# Nanobody design against a bacterial ThiS family protein

The target is a bacterial ThiS family protein: MPITIKLTTNFLRREAGFGDYEVPERVKTVSDFLAHMGKRTGFLFTNAGGTRLRPDIELTLNDKDIAFFPKGIQTPLKEGDALDISLTPLGGG

The starting nanobody, numbered sequentially like the target: EVQLVESGGGLVQTGDSLRLSCAASGSLSSFSVVAWFRQAPGKQRELVARVERDGDIKYADFAKVRFTISRDTAKQTVYLQMSSLRPEDTAVYYCAVVLYHEAYWGQGTQVTVSS

This is the structural model for those sequences.
């Protein structure tokens, strides 16, 4: 059964689907969702292997940075989860 | 490699105030998040307060009236000012930061509040 999450983003604002987003049933984790959105938008959210967020992407799940979750982006999504995906310019390293 | 050292914990009485400090080896401005967590015996580690790089601050419901997170970027130090302490605040308090999507944790400082 598909779930619905509350999606917000700062870089697809005008035409982005924020608000309630119905997630395909095959999408189980945050990482799966990022791959799903990557296919929809053409935007790469992670490294090639899908295991790490890009440095310039910030992601919170229910107002907590994904880095504080034990499984990181492998954290399962649940009905009603709030997911914020933000693109933030980083200084050169 | 970020190193975090908490200090300021101890045994206090109900109603006391206590200030925790967390010295960071890196620049606080480099971290996307700076936070305090706590873990009481037998419980899961829970967020107390966090501040994001842009200055946005969030407190857990139990903390928003009695606790204040702050930082001194000149000293690379994060603080948690705790007031009106209660026995249920007894826990190990952890400083944490996020750099490039990696979380770094201190070893924790024990706060024990006696009745």
């Amino acid at each position: 059964m598909p779930i619905t999450i509350k999606l917000t983003t700062n870089f697809l604002r005008r035409e982005a689907g924020f608000g309630d987003y119905e997630v395909p049933e095959r999408v189980k984790t945050v990482s799966d969702f990022l791959a799903h959105m990557g296919k929809r938008t053409g935007f790469l959210f992670t490294n090639a292997g899908g295991t790490r967020l890009r440095p310039d992407i910030e992601l919170t799940l229910n107002d907590k940075d994904i880095a504080f979750f034990p499984k990181g982006i492998q954290t399962p999504l649940k009905e009603g989860d709030a997911l914020d995906i933000s693109l933030t310019p980083l200084g050169g390293g | 490699e970020v190193q975090l050292v908490e200090s300021g914990g101890g045994l206090v009485q109900t109603g006391d105030s206590l200030r925790l400090s967390c010295a960071a080896s890196g620049s606080l401005s480099s971290f996307s998040v700076v936070a305090w967590f706590r873990q009481a015996p037998g419980k899961q580690r829970e967020l107390v307060a966090r501040v994001e790089r842009d200055g946005d601050i969030k407190y857990a419901d139990f903390a928003k009236v009695r606790f204040t997170i702050s930082r001194d970027t000149a000293k690379q130090t994060v603080y948690l000012q705790m007031s009106s302490l209660r026995p249920e605040d007894t826990a190990v308090y952890y400083c944490a930061v996020v750099l490039y999507h990696e979380a770094y944790w201190g070893q924790g400082t024990q706060v024990t509040v006696s009745s």

All structures and binding outcomes here are computed predictions, not measurements.

## CDR3, CDR1 and the surface around target Phe68

Q: How does V98Y, in the binder's CDR3, compare with the starting design?

A: It ranks worse, so the start remains the baseline. Val98 rests against target Ala67 and Phe68, while the tyrosine variant has no reliable pose. A large phenolic ring probably does not fit where the compact valine sits.

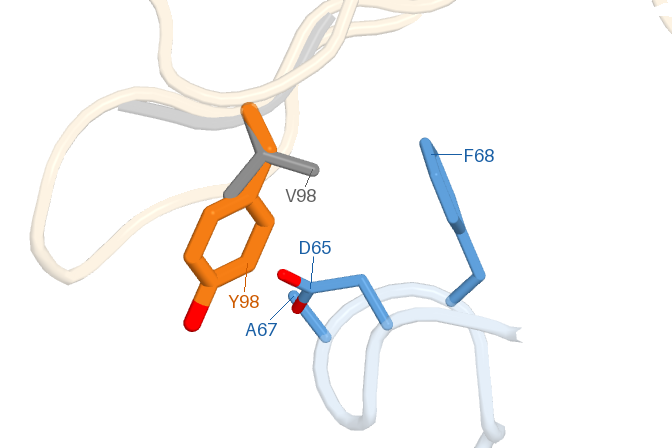
V98Y laid onto the earlier pose near target Asp65, Ala67 and Phe68, with the old side chain gray, the new one orange and target residues blue. Only one of the repeated predictions is pictured each time, with dashes for its possible hydrogen bonds; some don't hold up in repeat predictions, and the text doesn't count them.

Q: What happens with Y100F + A103V, both in CDR3?

A: Computed binding goes down, and the pair is dropped. Binder Tyr100 has no steady contact, whereas Ala103 lies against target Ala67 and Phe68. The variant cannot be placed with confidence. Crowding by the branched valine is plausible, but neither mutation is tested alone.

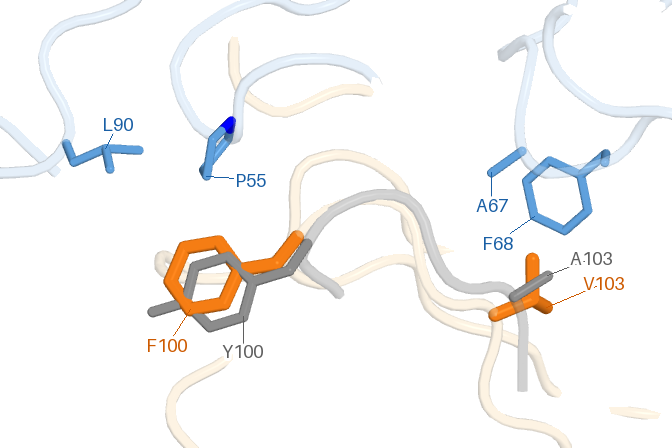
Y100F + A103V with target Pro55, Ala67, Phe68 and Leu90.

Q: What does V33S do in CDR1?

A: The modelled interaction gets stronger, and this becomes the baseline. Serine keeps valine's contacts with target Asp65 and Phe68. Elsewhere, binder Ser32 meets target Glu58, and binder Arg50 gains a salt bridge to target Asp63 and a hydrogen bond to its backbone. A smaller, polar residue beside an aspartate may let the surfaces settle together.

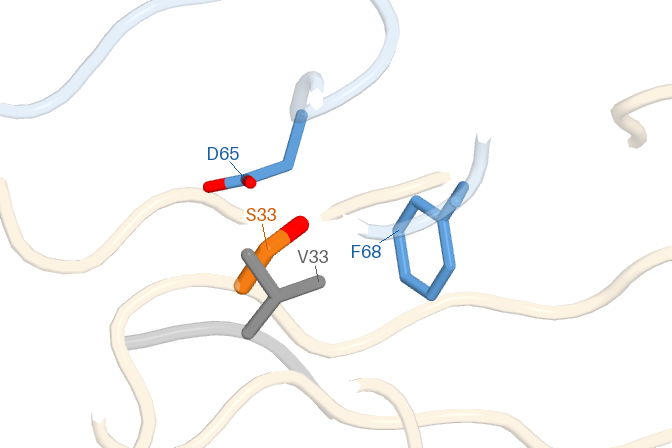
V33S with target Asp65 and Phe68.

Q: How does A103P fare in CDR3?

A: It ranks about the same and is not kept. Proline touches target Ala67 and Phe68 just as alanine does, so its compact ring appears to fit without adding much.

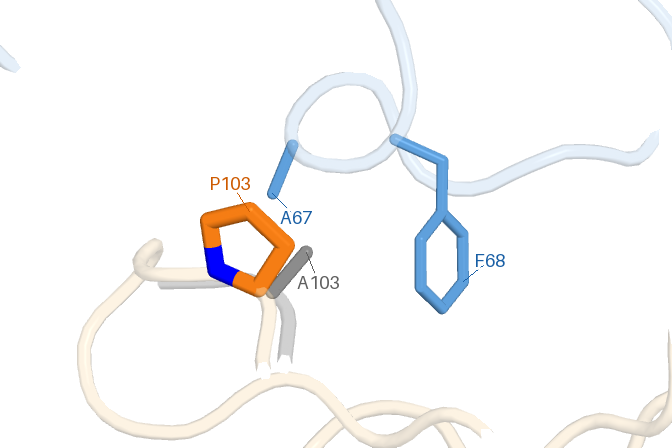
A103P with target Ala67 and Phe68.

Q: What about A96Q, at the base of CDR3?

A: The variant ranks far worse and is discarded. Binder Ala96 sits against target Phe68, and with glutamine no dependable pose emerges. The longer, polar side chain likely intrudes on the nonpolar space that receives the ring.

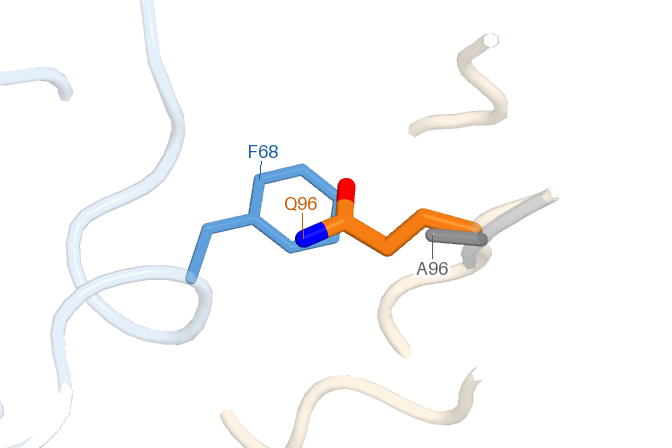
A96Q laid onto the earlier pose beside target Phe68.

## CDR1, CDR2 and the target's acidic residues

Q: What is the effect of S32Y + K58R, in CDR1 and CDR2?

A: The pair is computed to be strongly unfavorable, leaving the baseline unchanged. Binder Ser32 touches target Glu58, and binder Lys58 touches target Asp63, but the variant's placement is uncertain. Arginine preserves the charge while tyrosine adds considerable bulk, making S32Y the likelier, though unproven, cause.

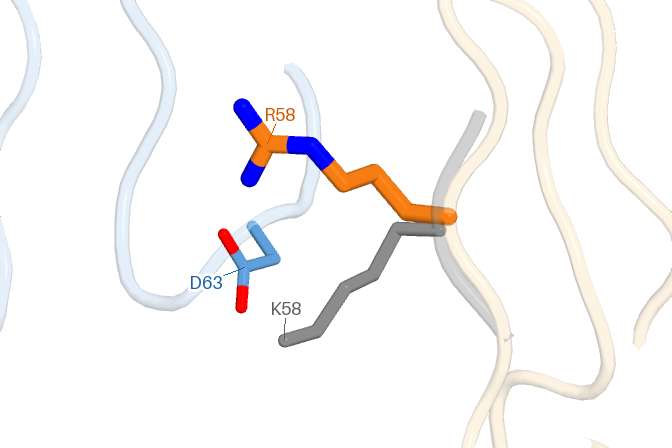
K58R laid onto the earlier pose beside target Asp63.

Q: How does E52R + A103P, in CDR2 and CDR3, compare?

A: Computed binding goes up, and both mutations enter the baseline. Binder Glu52 sits near the like charge of target Asp65. Arginine instead forms salt bridges with target Glu58 and Asp84 and a hydrogen bond with Ser86. Binder Pro103 keeps alanine's contacts, while Ser33 loses touch with target Phe68.

Since A103P alone is neutral on the same baseline, the gain probably comes from E52R, which trades repulsion for attraction.

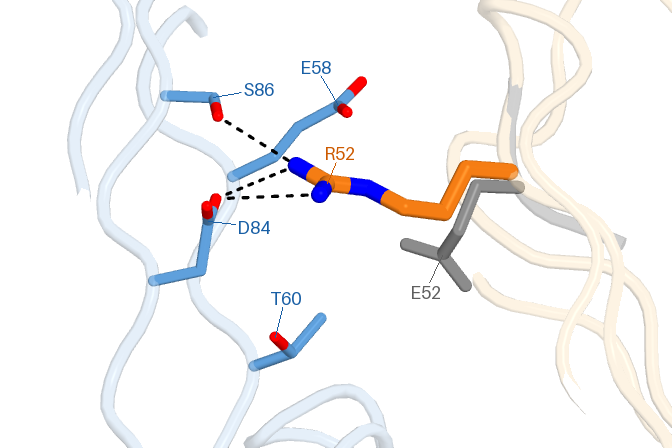
E52R with target Glu58, Thr60, Asp84 and Ser86.

Q: What comes of S29L + K58R, in CDR1 and CDR2?

A: This variant ranks better and is the new baseline. Binder position 29 has no steady contact before or after. Arg58 keeps lysine's contact with target Asp63 and adds a salt bridge.

Nearby contacts shift too. Binder Phe31 reaches target Gly91, and the backbone of binder Arg53 hydrogen-bonds to target Glu58. Binder Arg52 now rests against that glutamate without a salt bridge, while Ser32 and Ser33 lose their contacts with target Glu58 and Asp65, respectively.

Arginine's reach toward Asp63 is a plausible benefit, but leucine could also influence the loop, so the credit stays shared. That K58R is tolerated here adds to the suspicion of S32Y.

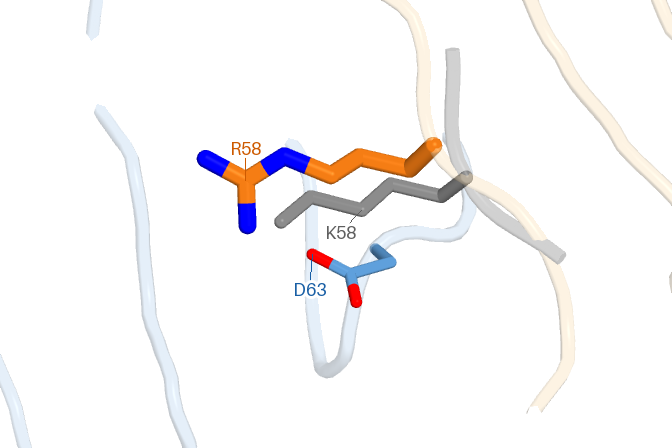
K58R with target Asp63.

## Loop positions at the rim

Q: What does L28F do in CDR1?

A: Computed binding stays about level, and the baseline keeps leucine. Neither side chain steadily touches the target, so the aromatic ring has no evident partner. The model shows a salt bridge from binder Arg50 to target Asp63 and a contact from binder Arg52 to target Thr60, with no net benefit.

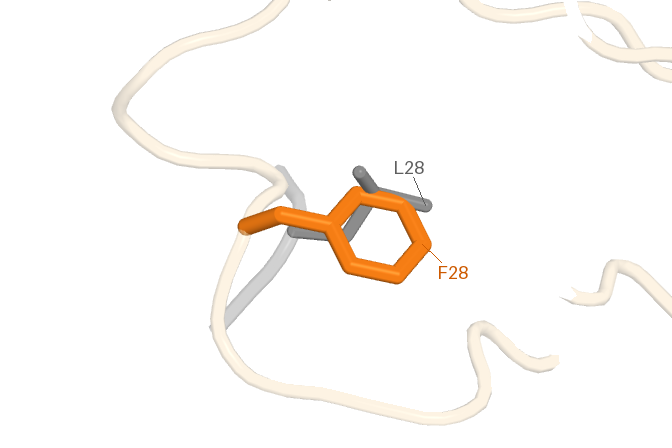
L28F, with no target residue close enough to be drawn.

Q: And Y100L, in CDR3?

A: The ranking hardly moves, and the mutation is set aside. Binder Tyr100 only grazes target Pro55 and Leu90, and leucine just brushes Pro55. Neither the aromatic ring nor its hydroxyl seems necessary for such a glancing contact.

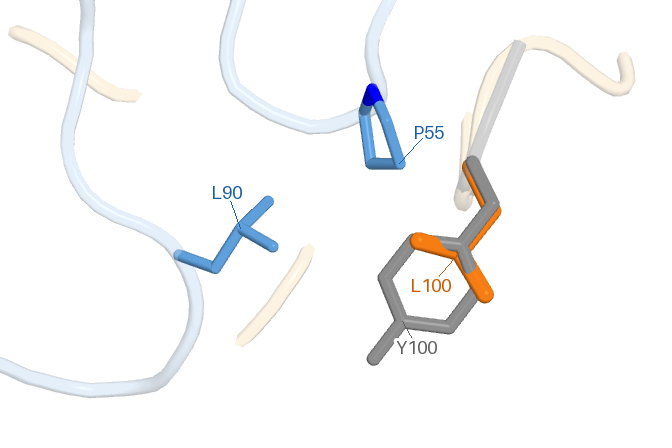
Y100L with target Pro55 and Leu90.

## CDR2, CDR3 and the neighboring rim

Q: How does R52T + H101D, in CDR2 and CDR3, fare?

A: The modelled interaction gets much weaker, and the baseline stands. Binder Arg52 engages target Glu58, Asp84 and Ser86. Binder His101 lies against target Leu53 and hydrogen-bonds to the backbone of target Arg54 and Ile57. The variant has no trustworthy pose.

Threonine lacks arginine's charge and reach, and aspartate cannot ordinarily donate side-chain hydrogen bonds as histidine does. Either loss could matter, and this variant cannot separate them.

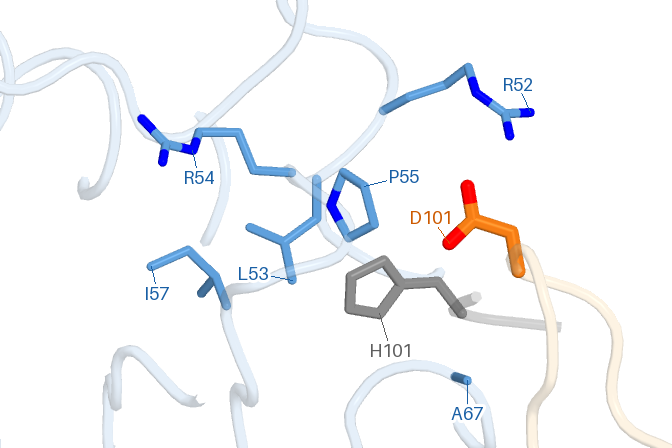
H101D laid onto the earlier pose among target Arg52, Leu53, Arg54, Pro55, Ile57 and Ala67.

Q: What happens with S30R in CDR1?

A: It is computed to be roughly neutral and is not adopted. Binder Ser30 makes no steady contact, and arginine only skims target Gly92 and Gly93. Positive charge seems to add little without an acidic partner.

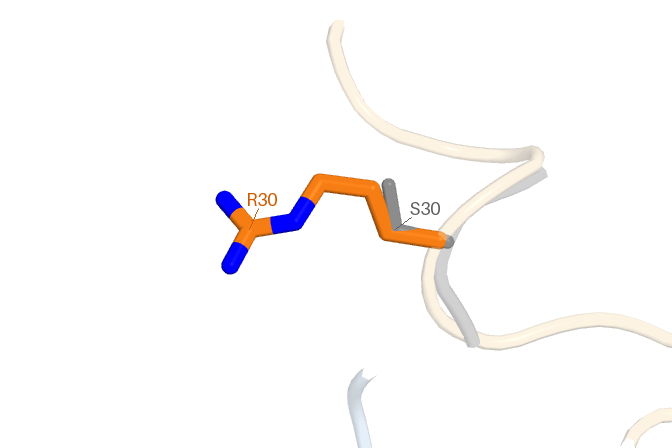
S30R, with no target residue near enough to be drawn.

Q: What is the effect of R52V in CDR2?

A: Computed binding goes down sharply, so arginine stays. The model no longer settles on a pose. Short, nonpolar valine can replace neither the salt bridge to target Asp84 nor the hydrogen bond to Ser86, which probably explains the decline.

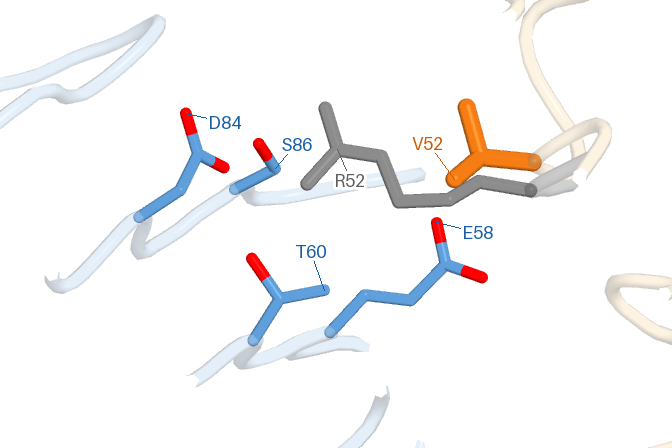
R52V with target Glu58, Thr60, Asp84 and Ser86.

Q: How does R52S + Y100G, in CDR2 and CDR3, compare?

A: It ranks far worse and is dropped. Binder Ser52 makes only faint contact with target Glu58, and the bonds to Asp84 and Ser86 disappear. Gly100 gives up tyrosine's light touch on target Pro55 and Leu90, and binder Phe31 loses target Gly91. Both mutations remove contacts, so this variant alone cannot apportion the cost.

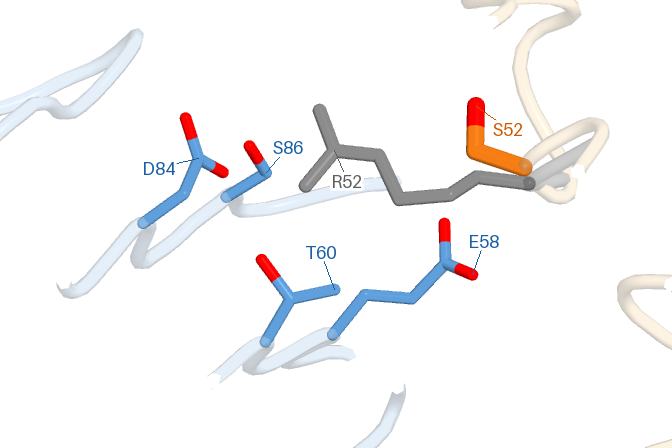
R52S, from the paired variant, with target Glu58, Thr60, Asp84 and Ser86.

Q: What does R52S do by itself?

A: It is computed to be unfavorable, though less so than the pair, and is not kept. Serine again only brushes target Glu58 and appears too short to reach Asp84 or Ser86.

The comparison suggests that Y100G carries its own cost in that background, perhaps by loosening CDR3 next to His101. The contacts do not establish why serine fares less badly than valine.

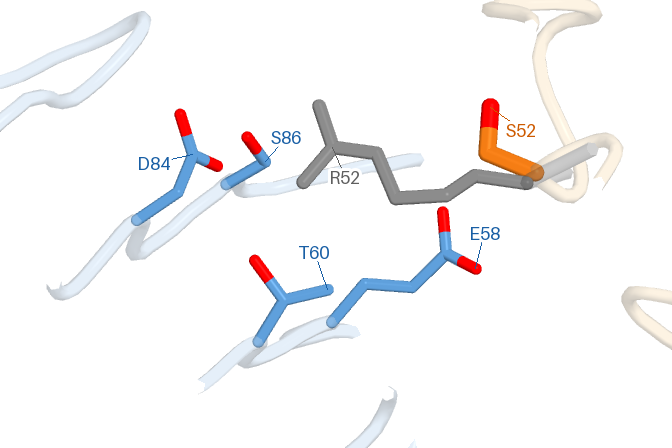
R52S alone with target Glu58, Thr60, Asp84 and Ser86.

Q: What about H101F in CDR3?

A: The modelled interaction gets far weaker, and histidine remains. Phenylalanine lies against target Leu53, Arg54 and Pro55, but loses the hydrogen bonds to the backbone of Arg54 and Ile57. Binder Phe31 also leaves target Gly91, and binder Arg53 loses its hydrogen bond to the backbone of target Pro89. Nonpolar contact apparently cannot substitute for histidine's ring nitrogens.

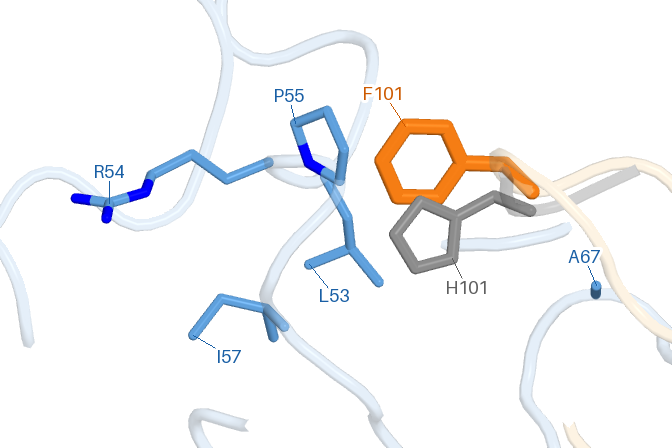
H101F with target Leu53, Arg54, Pro55, Ile57 and Ala67.

## What the predictions favor

The best design carries S29L + V33S + E52R + K58R + A103P. It ranks far better than the start, and its predicted interface is moderately confident.

Its sequence is: EVQLVESGGGLVQTGDSLRLSCAASGSLLSFSSVAWFRQAPGKQRELVARVRRDGDIRYADFAKVRFTISRDTAKQTVYLQMSSLRPEDTAVYYCAVVLYHEPYWGQGTQVTVSS

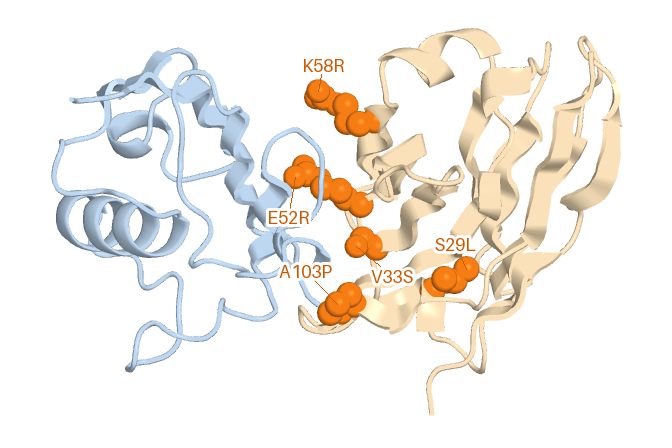
The whole final complex, with the target pale blue, the binder pale orange and side chains that differ from the start as orange spheres.

Around target Phe68, the predictions favor a nonpolar cradle made of binder Ala35, Phe37, Ala96, Val98, Pro103 and Trp105. Positions 96 and 98 appear to need compact side chains, and 103 accepts alanine or proline. Nearby, binder Phe37 and Leu47 cover target Lys64.

Against the acidic surface, they favor long, positively charged side chains in CDR2. Binder Arg52 has the clearest support, reaching target Glu58, Asp84 and Ser86. Binder Arg58 and Arg50 engage target Asp63, and binder Arg53 hydrogen-bonds to the backbone of target Pro55, Thr88 and Pro89. In CDR3, histidine is preferred at 101, apparently for its hydrogen bonds to the target's backbone.

In CDR1, serine is favored over valine at 33, although it ends with no steady contact. The mutations tried singly at rim positions 28, 30 and 100 change little.

The predictions argue against enlarging binder positions 96 or 98, placing a short or acidic residue at 52, and putting phenylalanine at 101. Tyrosine at 32, valine at 103, glycine at 100 and aspartate at 101 are also suspect, though each is seen only alongside another mutation.